User: The target is the exodeoxyribonuclease 7 small subunit from Actinomycetes.

Target sequence: MSTPEPTAEPTQTYEQAREELADVVRRLEAGGLTLEESLALWERGEQLAELCQHWLDRARERLAAAAPTDD

Starting minibinder sequence: DEEEEESSSERAKRKLLILAYRLLRELKILKRIVRRMLAAIDADEDADSDEERARQKAYLKGLLKRLDKKEDKMEDMIEDVENQ

Predicted complex (target, then binder):
């Protein structure tokens, strides 16, 4: 049983997360935040970085599977 | 003869490297900001008398370690992909 999913947009999900991460970084660098605001952005930034890294790991695994070299 | 077109695998490799380097750049910037915040807290802190600041410092130290691991993993991934 297979259910075809239109998941042809993993790079769009990655790009959205990476852009949000860049925005988090820019806001933190600009300063002027309360301590609580900064901590929330740190948490969000870590979550986004982990999401981005996870997507890249999956992409690398697909790349390795699609381009096998002779043993 | 140089008319050989880039394979689907080679295009995917190049795209993956571009995306990986973009993430790596953001990680490096984020680490730098975290280090600056840690330095600011250390310079202006009496850790024994301010539990809230001590907790923030511990959180940021942990975050820096986790970002370091993410950065190392990204660098390893880039090397792996480039050697393929």
């Amino acid at each position: 049983m297979s259910t075809p999913e239109p998941t042809a947009e993993p790079t769009q999900t990655y790009e959205q997360a990476r852009e949000e991460l860049a925005d988090v970084v820019r806001r933190l660098e600009a300063g002027g935040l309360t301590l609580e605001e900064s901590l929330a952005l740190w948490e969000r930034g870590e979550q986004l970085a982990e999401l981005c890294q996870h997507w890249l790991d999956r992409a690398r695994e697909r790349l390795a599977a699609a381009a096998p070299t002779d043993d | 003869d140089e008319e050989e077109e880039e394979s689907s695998s080679e295009r995917a490799k190049r795209k993956l490297l571009i995306l990986a380097y973009r993430l790596l750049r953001e990680l490096k910037i984020l680490k730098r900001i975290v280090r600056r915040m840690l330095a600011a807290i250390d310079a202006d802190e009496d850790a024994d008398s301010d539990e809230e600041r001590a907790r923030q410092k511990a959180y940021l130290k942990g975050l820096l370690k986790r970002l370091d691991k993410k950065e190392d993993k990204m660098e390893d991934m880039i090397e792996d992909v480039e050697n393929q």

Expert: All structures and binding changes discussed here are computed predictions, not laboratory measurements.

User: The first candidate puts tyrosine in place of the binder's Leu23 and Gln56, asparagine in place of Arg36, and glutamine in place of Leu63. Leu23 touches target Cys52, Gln53 and Leu56, Gln56 meets target Leu35, Leu63 meets target Trp42 and Glu46, and Arg36 has no stable partner. Does this improve binding, or is it a liability?

Expert: It's a predicted liability, so the starting design remains the reference. Tyr23 hydrogen-bonds to target Ala49 and Gln53, and Tyr56 adds target Leu39, but Gln63 loses target Glu46 and Asn36 stays unengaged. No single substitution can be blamed.

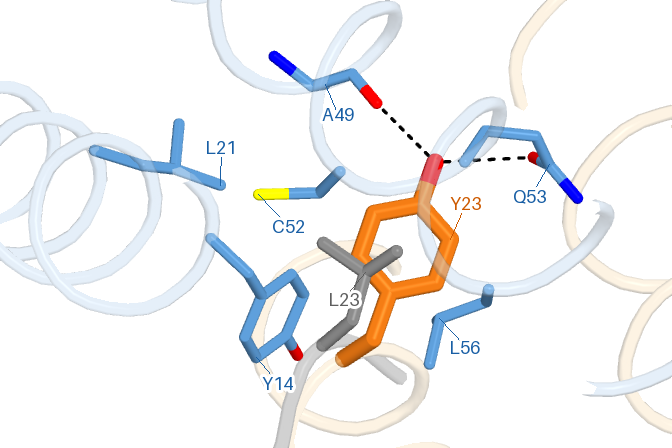
Tyrosine in place of binder Leu23, with the old side chain gray, the new one orange, and target residues including Ala49, Cys52, Gln53 and Leu56 blue. Here and below, any dashes link polar atoms that lie close in one sampled model; the text counts only contacts that most of the models share.

User: Val34, in the binder's first helix, rests against target Trp42. With isoleucine in its place, does the binder hold on more tightly?

Expert: Seemingly not; its predicted grip stays similar, and valine stays. Isoleucine meets the same tryptophan, its extra carbon finding no new partner.

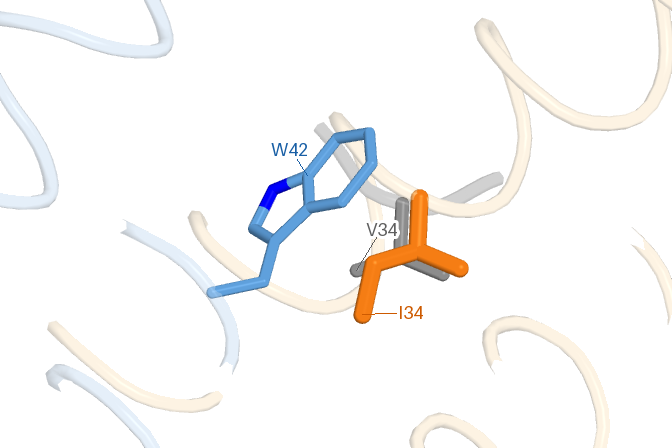
Isoleucine in place of binder Val34, with target Trp42.

User: The binder's second helix takes isoleucine in place of Leu63, methionine in place of Arg66, glutamate in place of Lys70 and alanine in place of Met74. The originals cover target Trp42, Glu46, Ala49, Glu50, Gln53 and Leu56, with Arg66 forming a salt bridge to Glu46. What does this do to affinity?

Expert: It lowers predicted affinity, and the reference stands. The binder cannot be placed reliably, so its new contacts are unknown. Removing positive charges and adding a negative one opposite target glutamates may be unfavorable, though the substitutions are not separated.

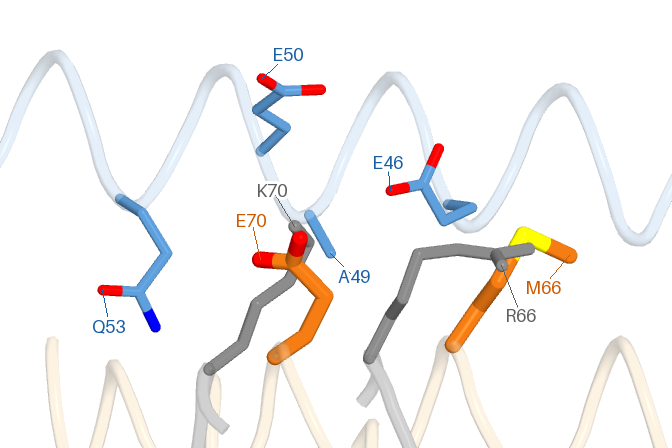
Glutamate and methionine in place of binder Lys70 and Arg66, with target Glu46, Ala49, Glu50 and Gln53.

User: Binder Lys70 lies against target Ala49, Glu50 and Gln53. Could methionine in its place strengthen binding?

Expert: No, predicted binding stays level, and lysine is retained. Methionine keeps target Ala49 and Glu50, along with a backbone hydrogen bond to Gln53. Here it may be standing in for lysine's hydrocarbon stem.

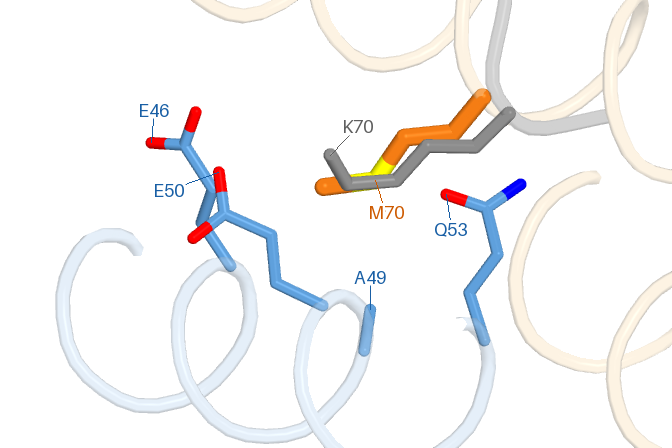
Methionine in place of binder Lys70, with target Glu46, Ala49, Glu50 and Gln53.

User: Lys73, in the binder's second helix, forms a salt bridge with target Asp57. Should I expect glutamine in its place to boost binding?

Expert: No, expect essentially no change, so the reference stays. Glutamine hydrogen-bonds to target Gln53 instead, which may offset the lost bridge.

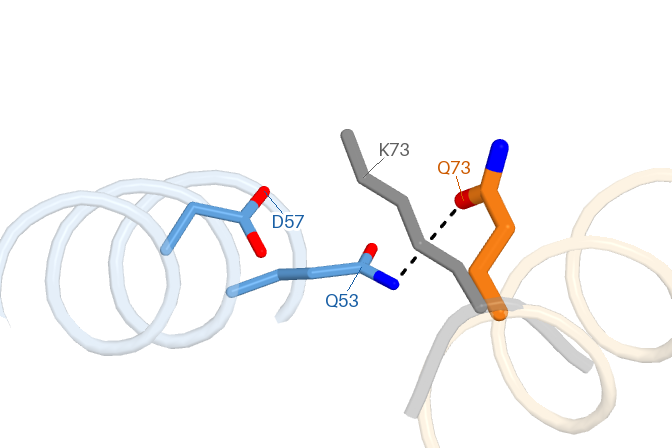
Glutamine in place of binder Lys73, with target Gln53 and Asp57.

User: Glutamate in place of Lys73 reverses the charge facing target Asp57. Does that improve binding, or is it a liability?

Expert: Neither; it's predicted to be neutral and is not adopted. Glutamate also hydrogen-bonds to target Gln53, while binder Met37 picks up target Trp42. Tolerance of either charge suggests that the original bridge contributes little.

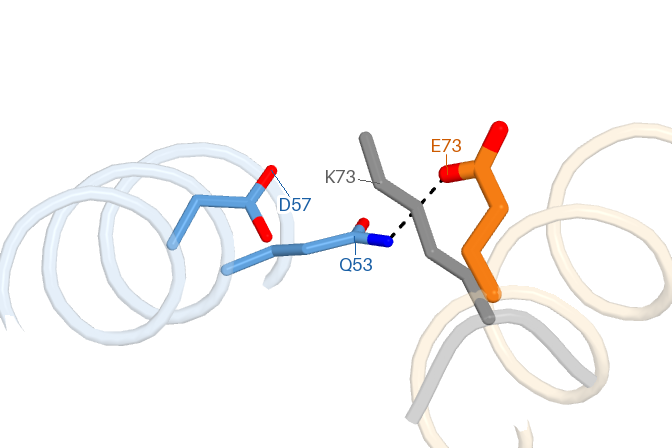
Glutamate in place of binder Lys73, with target Gln53 and Asp57.

User: Gln84, at the binder's tail, makes no lasting contact with the target. Does a variant with methionine in its place hold on more tightly?

Expert: Seemingly yes, in the prediction, and it becomes the reference. Met84 settles against target Arg60, Leu63 and Ala64. A flexible, nonpolar side chain probably covers this largely greasy patch better than a polar amide can.

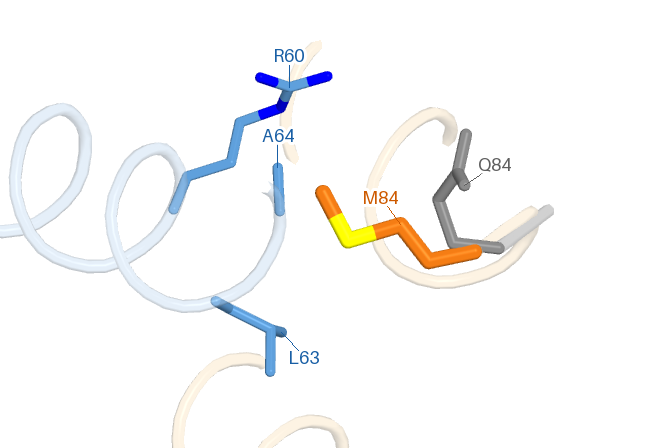
Methionine in place of binder Gln84, with target Arg60, Leu63 and Ala64.

User: Ser9, early in the binder's first helix, touches target Pro68. What does phenylalanine in its place do to affinity?

Expert: It raises predicted affinity and is carried forward. The ring keeps target Pro68 and extends over Leu63, Ala66 and Ala67, likely burying nonpolar surface beyond serine's reach.

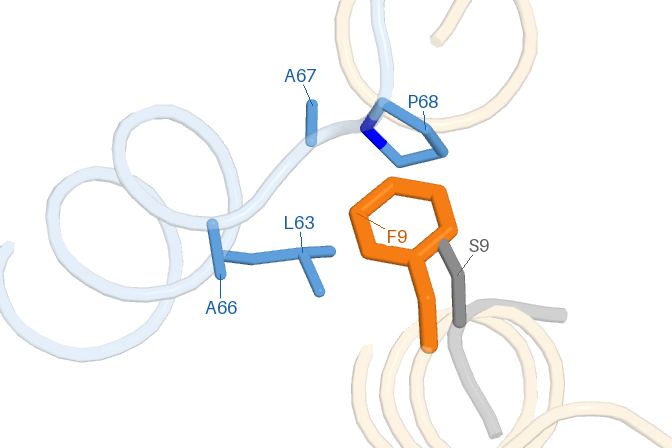
Phenylalanine in place of binder Ser9, with target Leu63, Ala66, Ala67 and Pro68.

User: Could leucine in place of Phe9, on that same patch, boost binding?

Expert: No, modelled binding stays level, and phenylalanine remains. Leucine holds target Leu63 and Ala67 but not Ala66 or Pro68. This suggests that hydrophobic bulk matters more here than an aromatic ring.

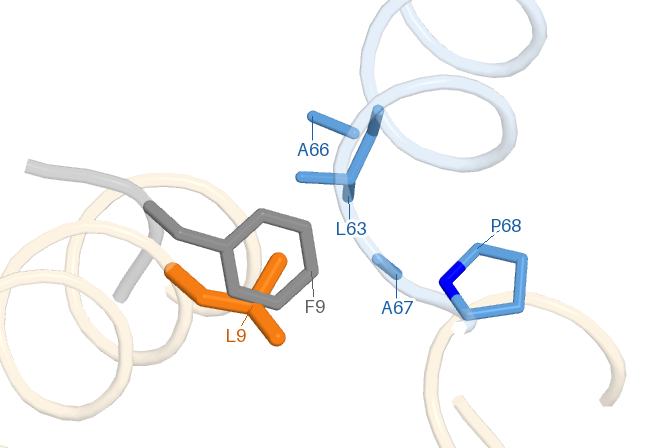
Leucine in place of binder Phe9, with target Leu63, Ala66, Ala67 and Pro68.

User: Next come alanine in place of Ile33, isoleucine in place of Val34 and Met77, and threonine in place of Met74. In the binder's first helix, Ile33 touches target Leu28, Glu29 and Trp42, sharing the last with Val34. In its second, Met74 touches target Gln53 and Leu56, and Met77 target Leu56 and Arg60. Should I expect a boost?

Expert: Yes, a boost is predicted, and all four enter the reference. Ala33 and Ile34 touch target Trp42, Thr74 hydrogen-bonds to target Gln53, and Ile77 meets target Leu56, Asp57 and Arg60. Binder Asp80 also reaches that arginine. Smaller side chains may let the helices seat better, but none earns individual credit, and Ile34 alone is neutral in the starting design.

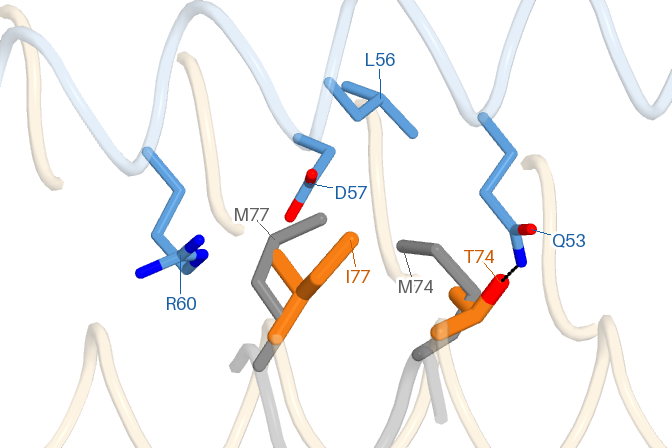
Isoleucine and threonine in place of binder Met77 and Met74, with target Gln53, Leu56, Asp57 and Arg60.

User: Binder Lys70 now forms salt bridges with target Glu46 and Glu50 and contacts Gln53. Does glutamine in its place improve binding, or is it a liability?

Expert: Neither; the prediction is neutral, and lysine stays. Glutamine lies against target Ala49 and Glu50 without the bridges. A new hydrogen bond from binder Tyr59 to target Glu43 may compensate.

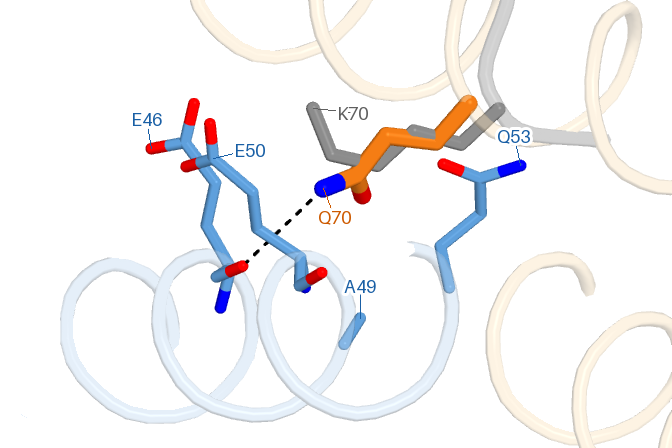
Glutamine in place of binder Lys70, with target Glu46, Ala49, Glu50 and Gln53.

User: Binder Ile34 leans on target Trp42. With methionine in its place, is the hold tighter?

Expert: Seemingly not; the predicted grip loosens, so isoleucine stays. Methionine still meets the tryptophan, but distant contacts shift, with binder Leu16 losing target Leu56 and binder Leu19 losing target Arg18. A compact, branched valine or isoleucine may position the helix better than a longer chain.

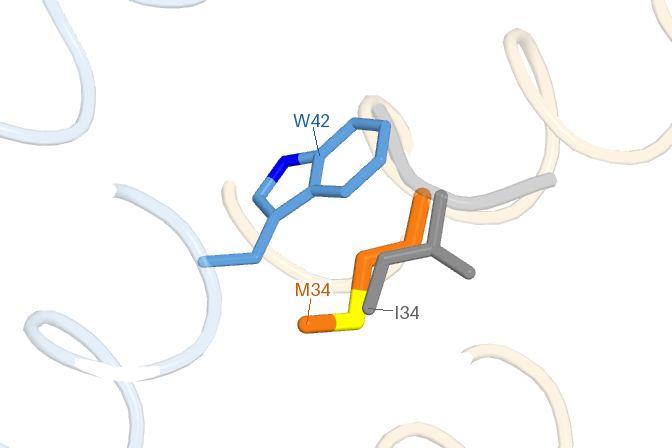
Methionine in place of binder Ile34, with target Trp42.

User: In the current reference, with binder Lys70 bridging target Glu46 and Glu50, what does methionine in its place do to affinity?

Expert: It lowers predicted affinity sharply, and the reference is unchanged. Methionine touches target Glu46, Ala49 and Glu50, but the bridges and the backbone hydrogen bond to Gln53 vanish, and binder Ala33 leaves target Trp42. Glutamine gives up those same bonds harmlessly, so their loss doesn't explain the drop. This acidic patch may now favor a polar partner, even though the starting design tolerates methionine.

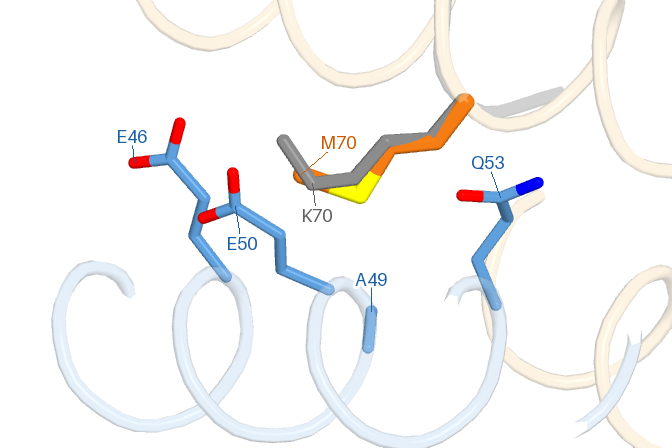
Methionine in place of binder Lys70, with target Glu46, Ala49, Glu50 and Gln53.

User: The binder's own Leu63, in its second helix, contacts target Trp42 and Glu46. Could lysine in its place boost binding?

Expert: Yes, it is predicted to, and this candidate becomes the reference. Lysine keeps both contacts and adds a salt bridge to Glu46, while binder Leu30 gains target Trp42. Lysine plausibly suits both neighbors, offering a hydrocarbon stem to the ring and a positive tip to the acid.

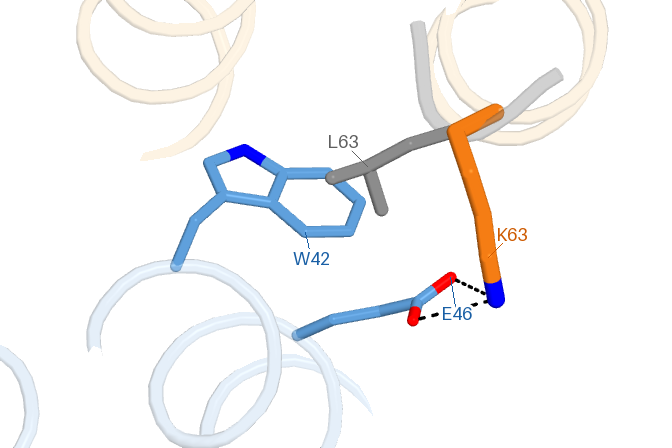
Lysine in place of binder Leu63, with target Trp42 and Glu46.

User: Binder Lys73 now just rests against target Gln53. Should I expect tyrosine in its place to boost binding?

Expert: No, expect about the same binding, so lysine stays. Tyrosine keeps target Gln53 and hydrogen-bonds to Asp57, but this position again seems indifferent to its side chain.

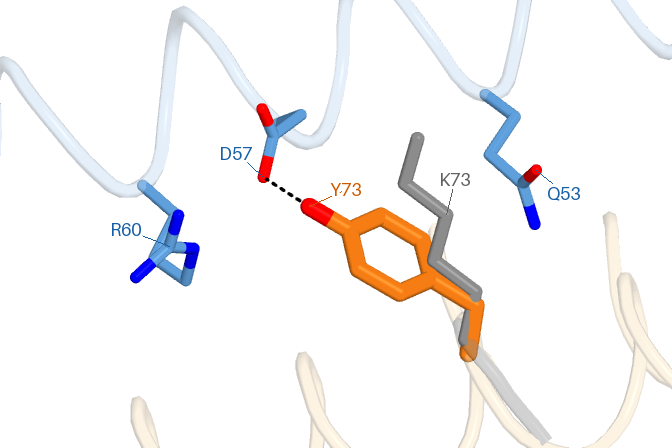
Tyrosine in place of binder Lys73, with target Gln53, Asp57 and Arg60.

User: Another candidate has methionine in place of Leu16, alanine in place of Leu27, glycine in place of Tyr59 and tyrosine in place of Met84. In the binder's first helix, Leu16 touches target Leu56, Ala59 and Arg60, and Leu27 grazes target Ala49. Tyr59 hydrogen-bonds to target Glu43, and Met84 meets target Leu63 and Ala64. Is this an improvement or a liability?

Expert: It's a predicted liability and is set aside. Met16 keeps leucine's partners and Tyr84 adds target Arg60, but Ala27 and Gly59 make no stable contact. Binder Lys63 also moves its bridge from target Glu46 to Glu43. Lost contacts or glycine's tendency to loosen helices could contribute, though neither is isolated.

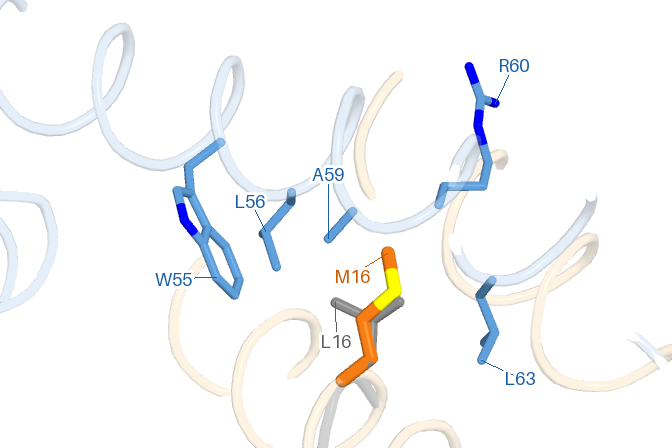
Methionine in place of binder Leu16, with target Trp55, Leu56, Ala59, Arg60 and Leu63.

User: Consider tyrosine in place of binder Glu26, lysine in place of Arg36, leucine in place of Lys63 and methionine in place of Ile77. Glu26, in the first helix, touches target Leu21 and Val25, and Arg36 hydrogen-bonds to the backbone of target Leu28. Lys63 engages target Trp42 and Glu46, and Ile77 target Leu56, Asp57 and Arg60. Does this variant hold on more tightly?

Expert: Seemingly not; its predicted grip stays similar, and the reference stands. The binder sits differently, however. Tyr26 meets target Leu28 and hydrogen-bonds to Ser38, binder Leu63 moves to target Leu35 and Leu39, Met77 meets target Gln53, and Lys36 has no steady partner. This says little about each substitution in the previous arrangement.

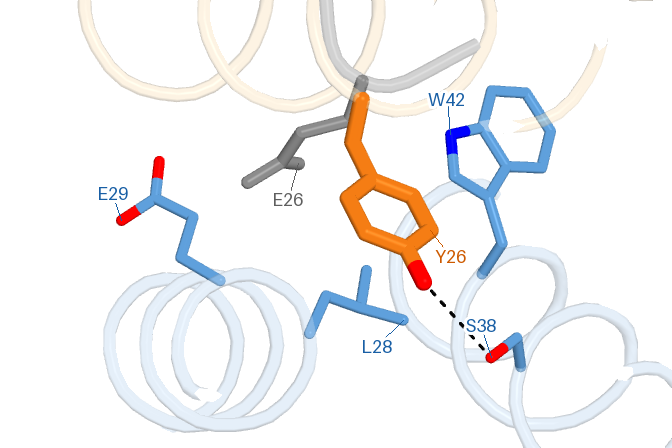
Tyrosine in place of binder Glu26, with the old binder overlaid on the new pose, beside target Leu28, Glu29, Ser38 and Trp42.

User: Which design is best overall?

Expert: The last reference, which is predicted to bind far better than the start and has a confidently modelled interface. It carries Phe9, Ala33, Ile34, Lys63, Thr74, Ile77 and Met84.

Final sequence: DEEEEESSFERAKRKLLILAYRLLRELKILKRAIRRMLAAIDADEDADSDEERARQKAYLKGKLKRLDKKEDKTEDIIEDVENM

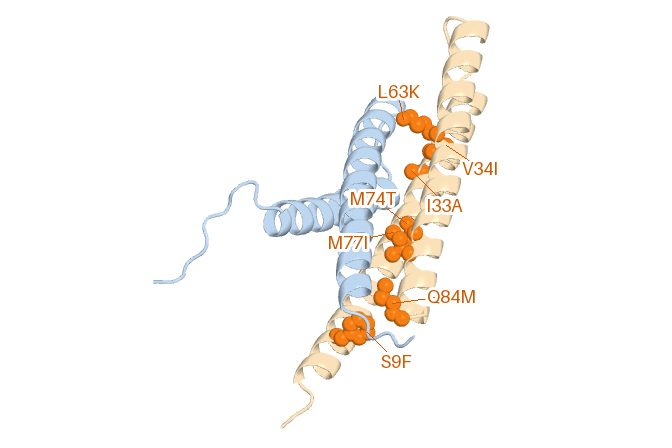
The final complex, with the target pale blue, the binder pale orange, and side chains that differ from the start as orange spheres.

User: What does this target want from a binder?

Expert: The predictions favor two helices presenting a long nonpolar face. Binder Leu16, Leu23 and Ile77 surround target Leu56, while binder Leu30, Ile34, Met37 and Leu67 gather around target Trp42. Extending that face toward target Leu63 is favored, with phenylalanine or leucine at binder position 9 and methionine at 84.

They also favor polar partners for the target's glutamates: lysine at binder position 63, and lysine or glutamine at 70. Binder Ala33, Thr74 and Ile77 are supported only as a group with Ile34, while position 73 accepts varied side chains.

In this arrangement, the predictions argue against methionine at binder position 34 or 70. Less specifically, they disfavor combined substitutions that strip positive charge opposite target Glu46 and Glu50, or that include cutting binder Leu27 and Tyr59 down to alanine and glycine.